Interviewer: The target is a bacterial IrrE N-terminal-like domain-containing protein.

Target sequence: MDKKIIEEKAHEVLETVKDTGDAAVEIIRLAQTLGFVVGNAIFHGDEDGFIVVKEGAREIFGQETDKLIGVRADCSTEWKRFIIAHEIGHYILHYNSAESKGLYAHRDHRKGKGPIENEADYFAANLLMPSDRFIKNYDELCNLSREEKILILAKRFNVTRKMVERRFEELKLDEAV

Starting minibinder sequence: MFDLDDEPNEDYSSPILRLAHKKEHAESVIQFLESLKDLPDVKVEVDPPKEDKDGIYYTEARIYYKKQ

Structure prediction before any mutation:
Amino acid sequence: MDKKIIEEKAHEVLETVKDTGDAAVEIIRLAQTLGFVVGNAIFHGDEDGFIVVKEGAREIFGQETDKLIGVRADCSTEWKRFIIAHEIGHYILHYNSAESKGLYAHRDHRKGKGPIENEADYFAANLLMPSDRFIKNYDELCNLSREEKILILAKRFNVTRKMVERRFEELKLDEAV
Amino acid sequence: MFDLDDEPNEDYSSPILRLAHKKEHAESVIQFLESLKDLPDVKVEVDPPKEDKDGIYYTEARIYYKKQ
Repeated sequence: MDKKIIEEKAHEVLETVKDTGDAAVEIIRLAQTLGFVVGNAIFHGDEDGFIVVKEGAREIFGQETDKLIGVRADCSTEWKRFIIAHEIGHYILHYNSAESKGLYAHRDHRKGKGPIENEADYFAANLLMPSDRFIKNYDELCNLSREEKILILAKRFNVTRKMVERRFEELKLDEAV
Repeated sequence: MFDLDDEPNEDYSSPILRLAHKKEHAESVIQFLESLKDLPDVKVEVDPPKEDKDGIYYTEARIYYKKQ
């Protein structure tokens, strides 16, 4: 799938749920607005999360809920946010009610990682660090060192420093050393 | 009580999921979790709701599914 299409779909989700902040996305509220419940999960293996879509939704917590995300319980808040966004990516990009059994699993260390997982990762990056918000915040920090920018942006977007470094590469911001 | 002695399987996963909820939502949470067994190749074992030391209610379920 074209990276531009993935970015556009992440933008559409942000518009649909009316997330209008200047930096961090409210990922739990976003997931709930889309009809997900999110829970912590203890895995035997190296999975980070899973998604289940159950058609014929039931009312839970005063709202219609037809989807579940389980996220690995013993990881940082920043990693949990990425995992949630990644699983939403599978729903937006890869779910087909006619062909899908409604379940996906995400592996933490990229073993056997293919195009489908790369697309979900890119969706998650665009959802958590929208290009317009990220570039604007980056430009506000123009007088700071690269390391200082990484620290501040990771805090502002509630993501890891490694995620910020990867976002610099994706948006071609590292070219200004 | 879930049994964790099963042999590891590369094709299947059986995580233990915890959902935090209000006491009054326990029945609807259980019904939702139980409904997941209607999906092909999915099995669910739902425990009774519990309360943690901070007074937060939660329900645990073991969900068996095929990895993709």

Designer: All the structures and binding outcomes we discuss are computed, not measured.

Interviewer: The first candidate changes the binder's Pro15 to Ala and His25 to Asp. What happens?

Designer: Predicted affinity rises, making this the best design so far. In the binder's first strand, Ala15 keeps proline's contact with target Phe43 but loses target Phe50. In the helix, Asp25 rests against target Phe61, as histidine did. Binder Ser14 gains a backbone hydrogen bond with target His44, and binder Tyr65 bonds to target Glu47. Removing proline may let the strand pair more fully, but neither mutation is tested alone.

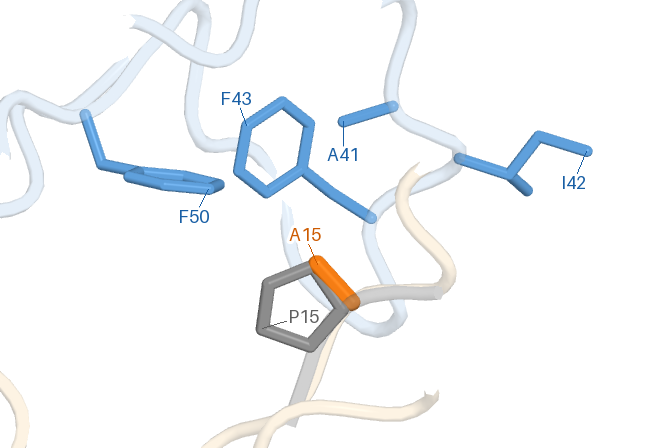
Pro15 to Ala beside target Phe43 and Phe50, with the old side chain gray, the new one orange and target residues blue. Dashes in these pictures mark polar contacts in a single prediction; a bond that most other predictions lack is treated as absent in the text.

Interviewer: With both carried forward, what about Ser28 to Ala in the helix?

Designer: It ranks about level, so Ser28 stays. Serine and alanine alike only graze target Glu59 and Ile60, which suggests the hydroxyl contributes little.

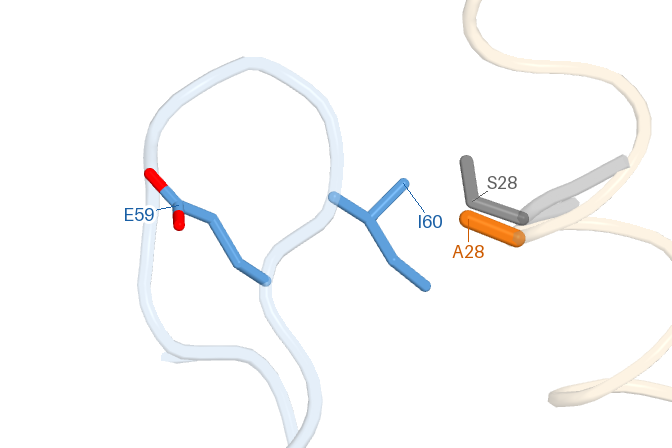
Ser28 to Ala near target Glu59 and Ile60.

Interviewer: And Ser28 to Asn?

Designer: The modelled interface improves, and this becomes the best design so far. Asparagine hydrogen-bonds to the backbone of target Glu59, plausibly because its amide reaches farther than serine or alanine can. The neighbors rearrange too. Binder Asp25 now lies against target Ile60 and bonds to the backbone of target Phe61, while binder Lys22 takes over the Phe61 packing from binder His21, Asp25 and Val29.

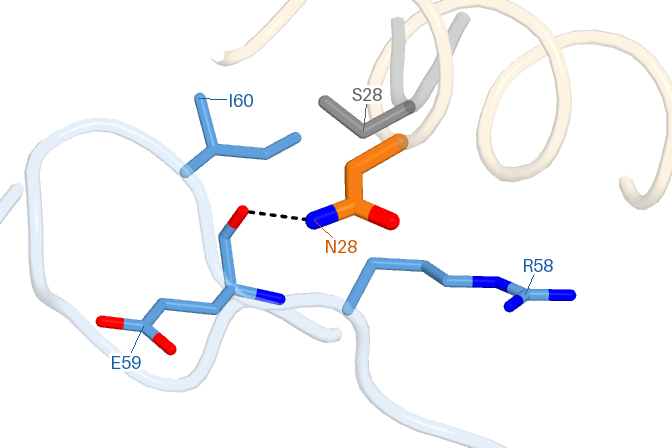
Ser28 to Asn alongside target Arg58, Glu59 and Ile60.

Interviewer: Building on that, how does Leu17 to Asp fare in the first strand?

Designer: Predicted affinity falls sharply, so leucine remains. Leu17 nestles against target Gly39 and Leu68. Aspartate keeps Gly39 but trades Leu68 for target Phe50, and binder Leu36 loses target Val52. The likely cost is placing a charge in a greasy site, where it sheds water without finding a compensating partner.

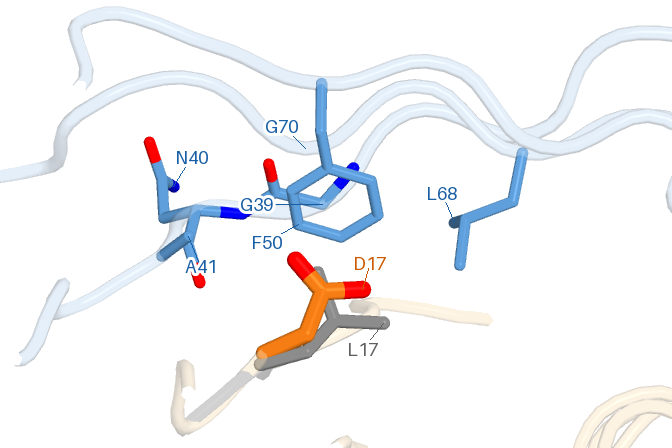
Leu17 to Asp among target Gly39, Phe50 and Leu68.

Interviewer: What does Ile16 to Val do, one position earlier?

Designer: The ranking hardly moves, and the mutation is not kept. Either residue pairs with target Ile42 through backbone hydrogen bonding. Both are branched residues that suit a strand, and isoleucine's extra carbon seems dispensable.

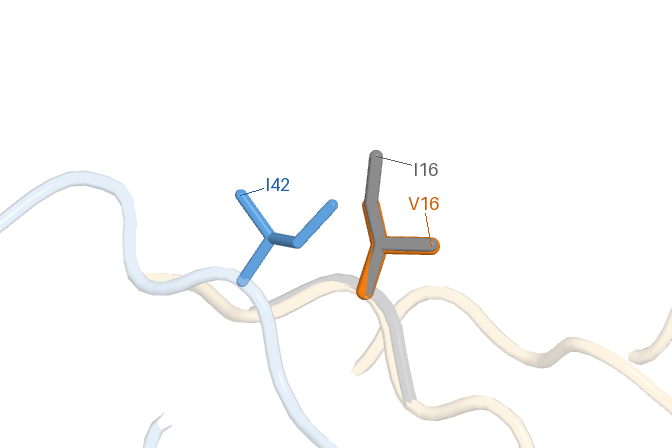
Ile16 to Val opposite target Ile42.

Interviewer: And Arg18 to Ser, in the same strand?

Designer: Predicted affinity is essentially unchanged, so Arg18 stays. Serine preserves the backbone hydrogen bond with target Asn40. Losing a long, charged side chain with so little effect suggests this position works mainly through its backbone.

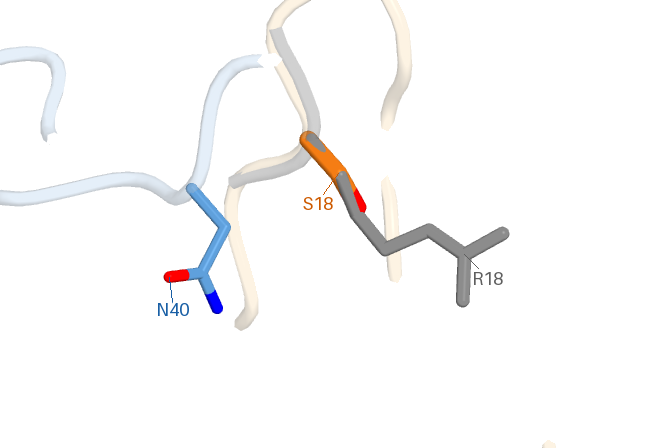
Arg18 to Ser opposite target Asn40.

Interviewer: In the binder's fourth strand, what comes of Tyr65 to Trp?

Designer: The modelled interface holds steady, and tyrosine is retained. Tyr65 hydrogen-bonds to target Glu47 and lies against target Leu103 and Ala105. Tryptophan gives up the bond but still touches those residues and adds target Phe43. Broader packing may offset the lost polar interaction.

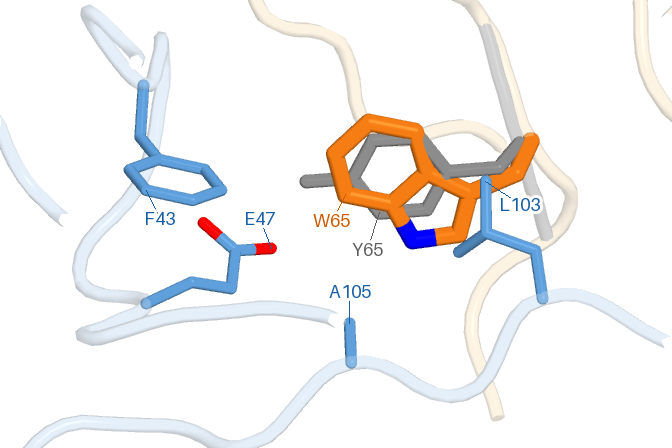
Tyr65 to Trp among target Phe43, Glu47, Leu103 and Ala105.

Interviewer: How about Leu39 to Gln with Gln68 to Tyr, both in loops?

Designer: That candidate ranks lower and is set aside. Leu39 touches target Lys54 and Gly102, whereas glutamine loses Gly102 and bonds to the backbone of target Val53. At the binder's tip, Tyr68 keeps target Tyr104 but forfeits glutamine's contact with target Ala105 and its bond to the target Leu103 backbone. Binder Asp25 also loses its hold on target Ile60 and Phe61. Either mutation could be responsible.

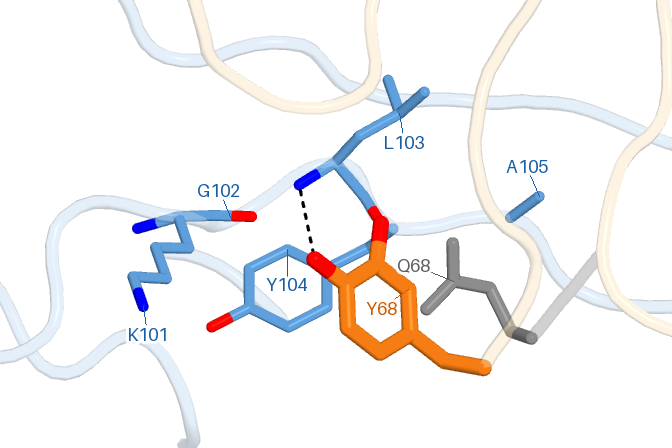
Gln68 to Tyr beside target Leu103, Tyr104 and Ala105.

Interviewer: What follows from His21 to Tyr in a loop, with Ile63 to Val in the fourth strand?

Designer: The modelled interface deteriorates badly, and neither is kept. His21 only brushes target Phe61, and tyrosine finds no lasting partner. Val63 settles against target Phe50, which isoleucine scarcely reaches. Elsewhere, binder Lys22 loses target Phe61, and binder Phe32 loses target Lys54 and Ile60. The helix may be sitting differently, but the local contacts don't explain so large a drop or single out either mutation.

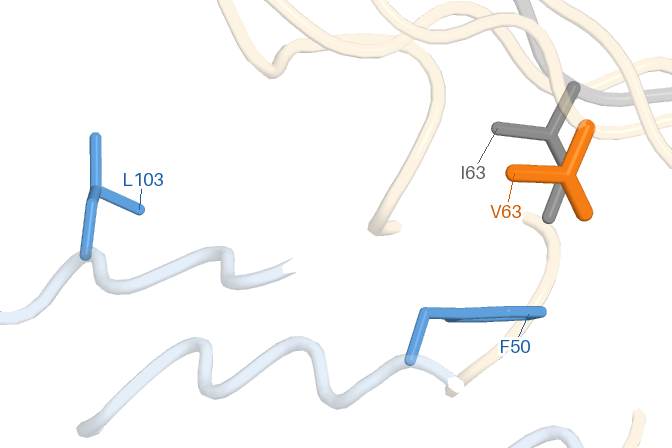
Ile63 to Val near target Phe50 and Leu103.

Interviewer: Back in the first strand, what about Ser13 to Leu with Ile16 to Thr?

Designer: Predicted affinity falls, so both are dropped. Leucine replaces serine's hydrogen bond to target Glu47 with packing against that residue and target Phe43 and Phe50. Thr16 keeps the backbone pairing with target Ile42. Meanwhile, binder Phe32 loses target Ile60 and Thr65, and binder Ser35 loses its bond to target Lys54. Leaving Glu47 beside a greasy side chain may hurt, though threonine could contribute too.

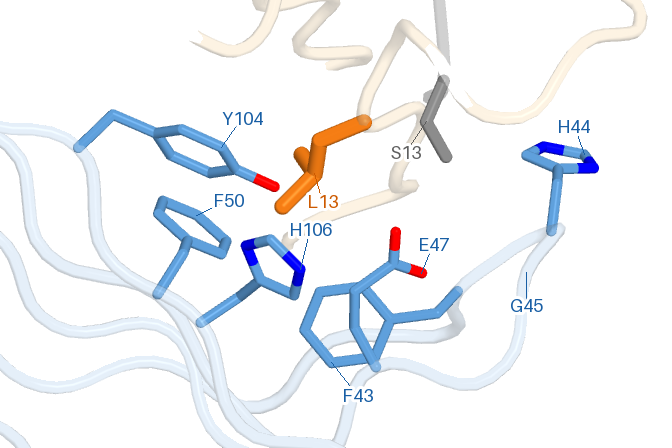
Ser13 to Leu near target Phe43, Glu47 and Phe50.

Interviewer: And Ser14 to Ala?

Designer: It ranks much the same, and serine stays. The backbone hydrogen bond with target His44 survives, as expected for an interaction that doesn't use the hydroxyl. Binder Pro8 also comes to touch His44, with no evident benefit.

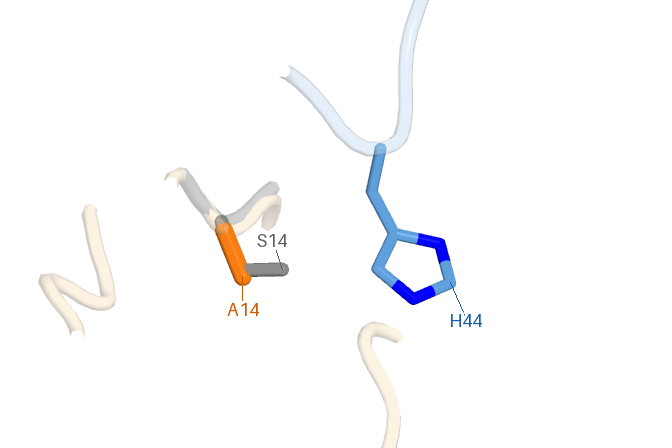
Ser14 to Ala opposite target His44.

Interviewer: Suppose Gln31 to Ala, in the helix, accompanies Tyr65 to Trp?

Designer: Predicted affinity stays about where it was, so neither is adopted. Alanine touches target Arg58 as glutamine does, and tryptophan again swaps the bond to target Glu47 for wider packing. Binder Gln68 exchanges packing on target Ala105 for a bond to its backbone. These trades appear to balance.

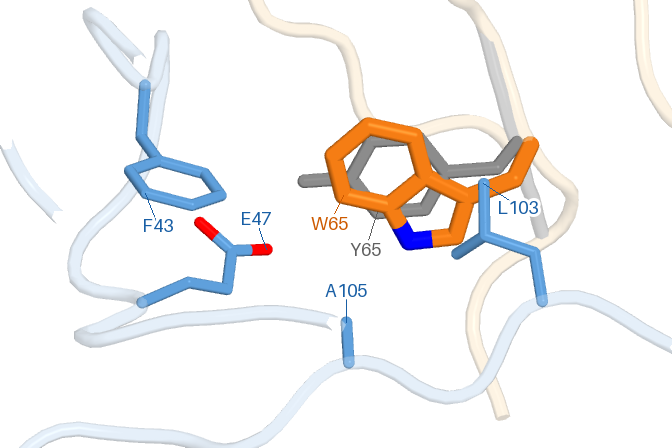
Tyr65 to Trp against target Phe43, Glu47, Leu103 and Ala105.

Interviewer: What about Pro8 to Leu, in the binder's opening loop?

Designer: The modelled interface is much as before, and proline remains. Neither residue makes a stable contact with the target, so the added hydrophobic surface presumably has nothing to cover.

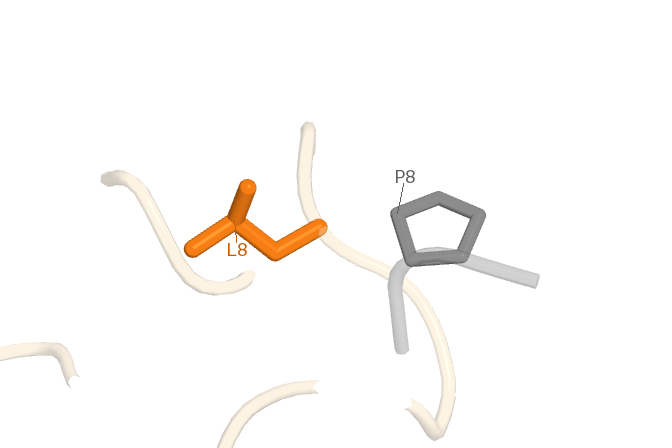
Pro8 to Leu, with the old binder laid onto the new pose and no target residue close enough to draw.

Interviewer: And Gln31 to Ala by itself?

Designer: The ranking shows no real change, so Gln31 stays. Contact with target Arg58 persists, suggesting that it needs only the part of the residue nearest the helix, and not the amide.

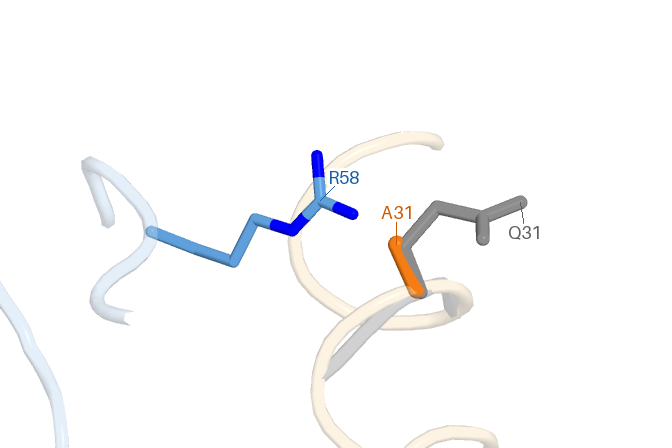
Gln31 to Ala beside target Arg58.

Interviewer: How does Leu39 to Arg do?

Designer: The modelled interface deteriorates, and leucine is kept. Arginine still touches target Gly102 and bonds to the backbones of target Val53 and Ser100, but it loses target Lys54, whose positive charge may repel it. As in the candidate containing Gln39, binder Asp25 loses its bond to target Phe61, and binder Lys22 leaves that residue. One reading that fits both is that a polar residue here gains local bonds while unsettling the helix.

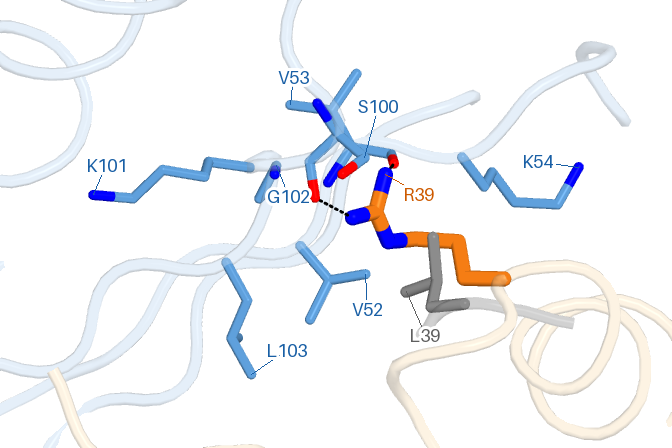
Leu39 to Arg among target Val53, Lys54, Ser100 and Gly102.

Interviewer: What happens with Phe32 to His, in the helix, plus Tyr65 to Trp?

Designer: Predicted affinity is roughly level, and neither is carried forward. Phe32 touches target Val37, Lys54, Arg58, Ile60 and the stretch from Thr65 to Leu68. Histidine loses Val37, Arg58 and Leu68 but hydrogen-bonds to Lys54 and the Lys67 backbone. Trp65 packs as before. Since that mutation is neutral alone, histidine's polar bonds probably make up for its reduced packing.

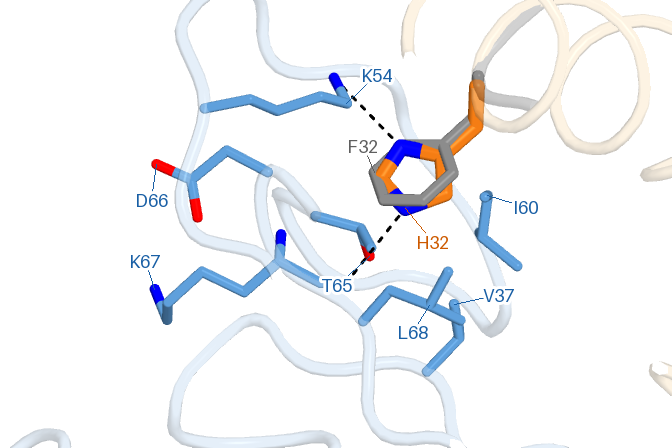
Phe32 to His among target Val37, Lys54, Ile60, Lys67 and Leu68.

Interviewer: And Leu4 to Lys with Ile16 to Val?

Designer: This candidate ranks about even and is not taken up. Position 4, in the opening loop, has no consistent target contact with either side chain. Val16 again maintains the backbone pairing with target Ile42, so the interface has little reason to respond.

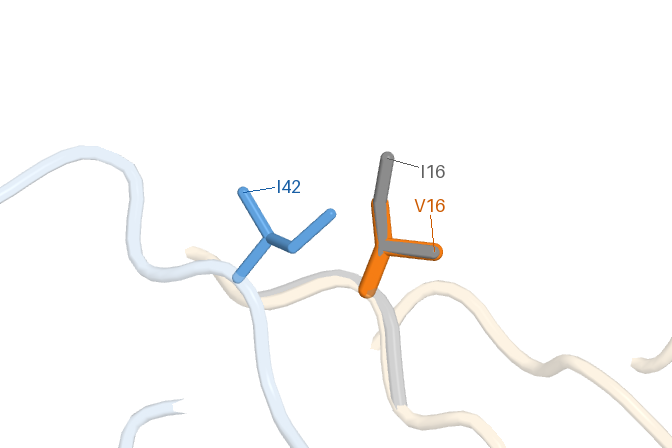
Ile16 to Val next to target Ile42.

Interviewer: What does Ser14 to Asn do?

Designer: Predicted affinity barely shifts, so Ser14 stays. Asparagine keeps the backbone bond with target His44 and also leans against that residue. With serine, alanine and asparagine faring alike, the backbone seems to be what counts.

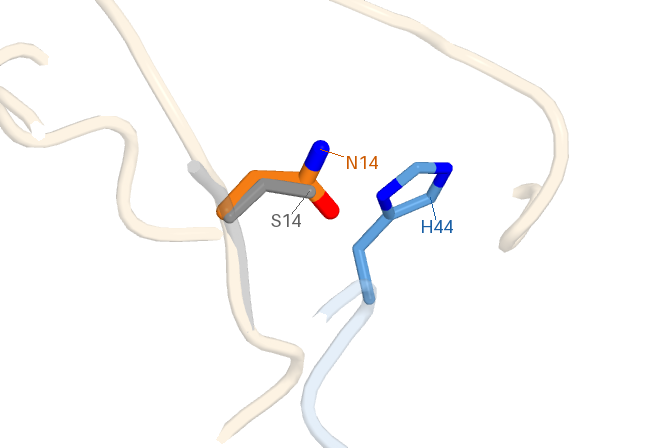
Ser14 to Asn beside target His44.

Interviewer: Which design is best overall?

Designer: The one carrying Pro15 to Ala, His25 to Asp and Ser28 to Asn. It ranks far higher than the start, and its interface is predicted with confidence.

Final sequence: MFDLDDEPNEDYSSAILRLAHKKEDAENVIQFLESLKDLPDVKVEVDPPKEDKDGIYYTEARIYYKKQ

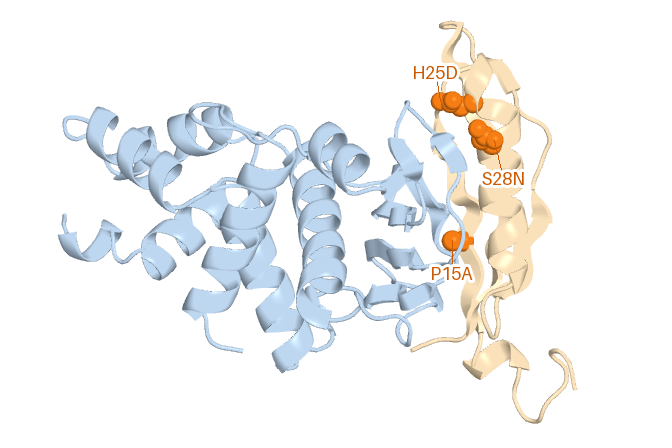
The whole final complex, with the target pale blue, the binder pale orange and the side chains that differ from the start as orange spheres.

Interviewer: What does this target want from a binder?

Designer: The predictions favor a strand whose positions 14, 16 and 18 pair with the backbone of target His44, Ile42 and Asn40. Those positions tolerate the single substitutions tried. Binder Leu17 is best kept hydrophobic against target Gly39 and Leu68. Alanine at 15 and aspartate at 25 are favored as a pair.

Along the helix, the models favor polar side chains that reach the target's backbone, with Asn28 bonding to target Glu59 and Asp25 to target Phe61. A ring at 32 covers the patch around target Ile60, and histidine appears able to stand in for phenylalanine. Leucine suits binder position 39, beside target Lys54 and Gly102, while tyrosine or tryptophan suits 65, against target Leu103 and Ala105. Binder Ser13 and Gln68 supply hydrogen bonds to target Glu47 and the Leu103 backbone, and seem worth keeping, although each is changed only alongside another mutation.

The predictions argue most strongly against aspartate at 17 and against combining Tyr21 with Val63. They also disfavor arginine at 39, Gln39 with Tyr68, and Leu13 with Thr16. A new local contact is not enough, because each of these lower-ranked candidates gains one while losing others across the interface.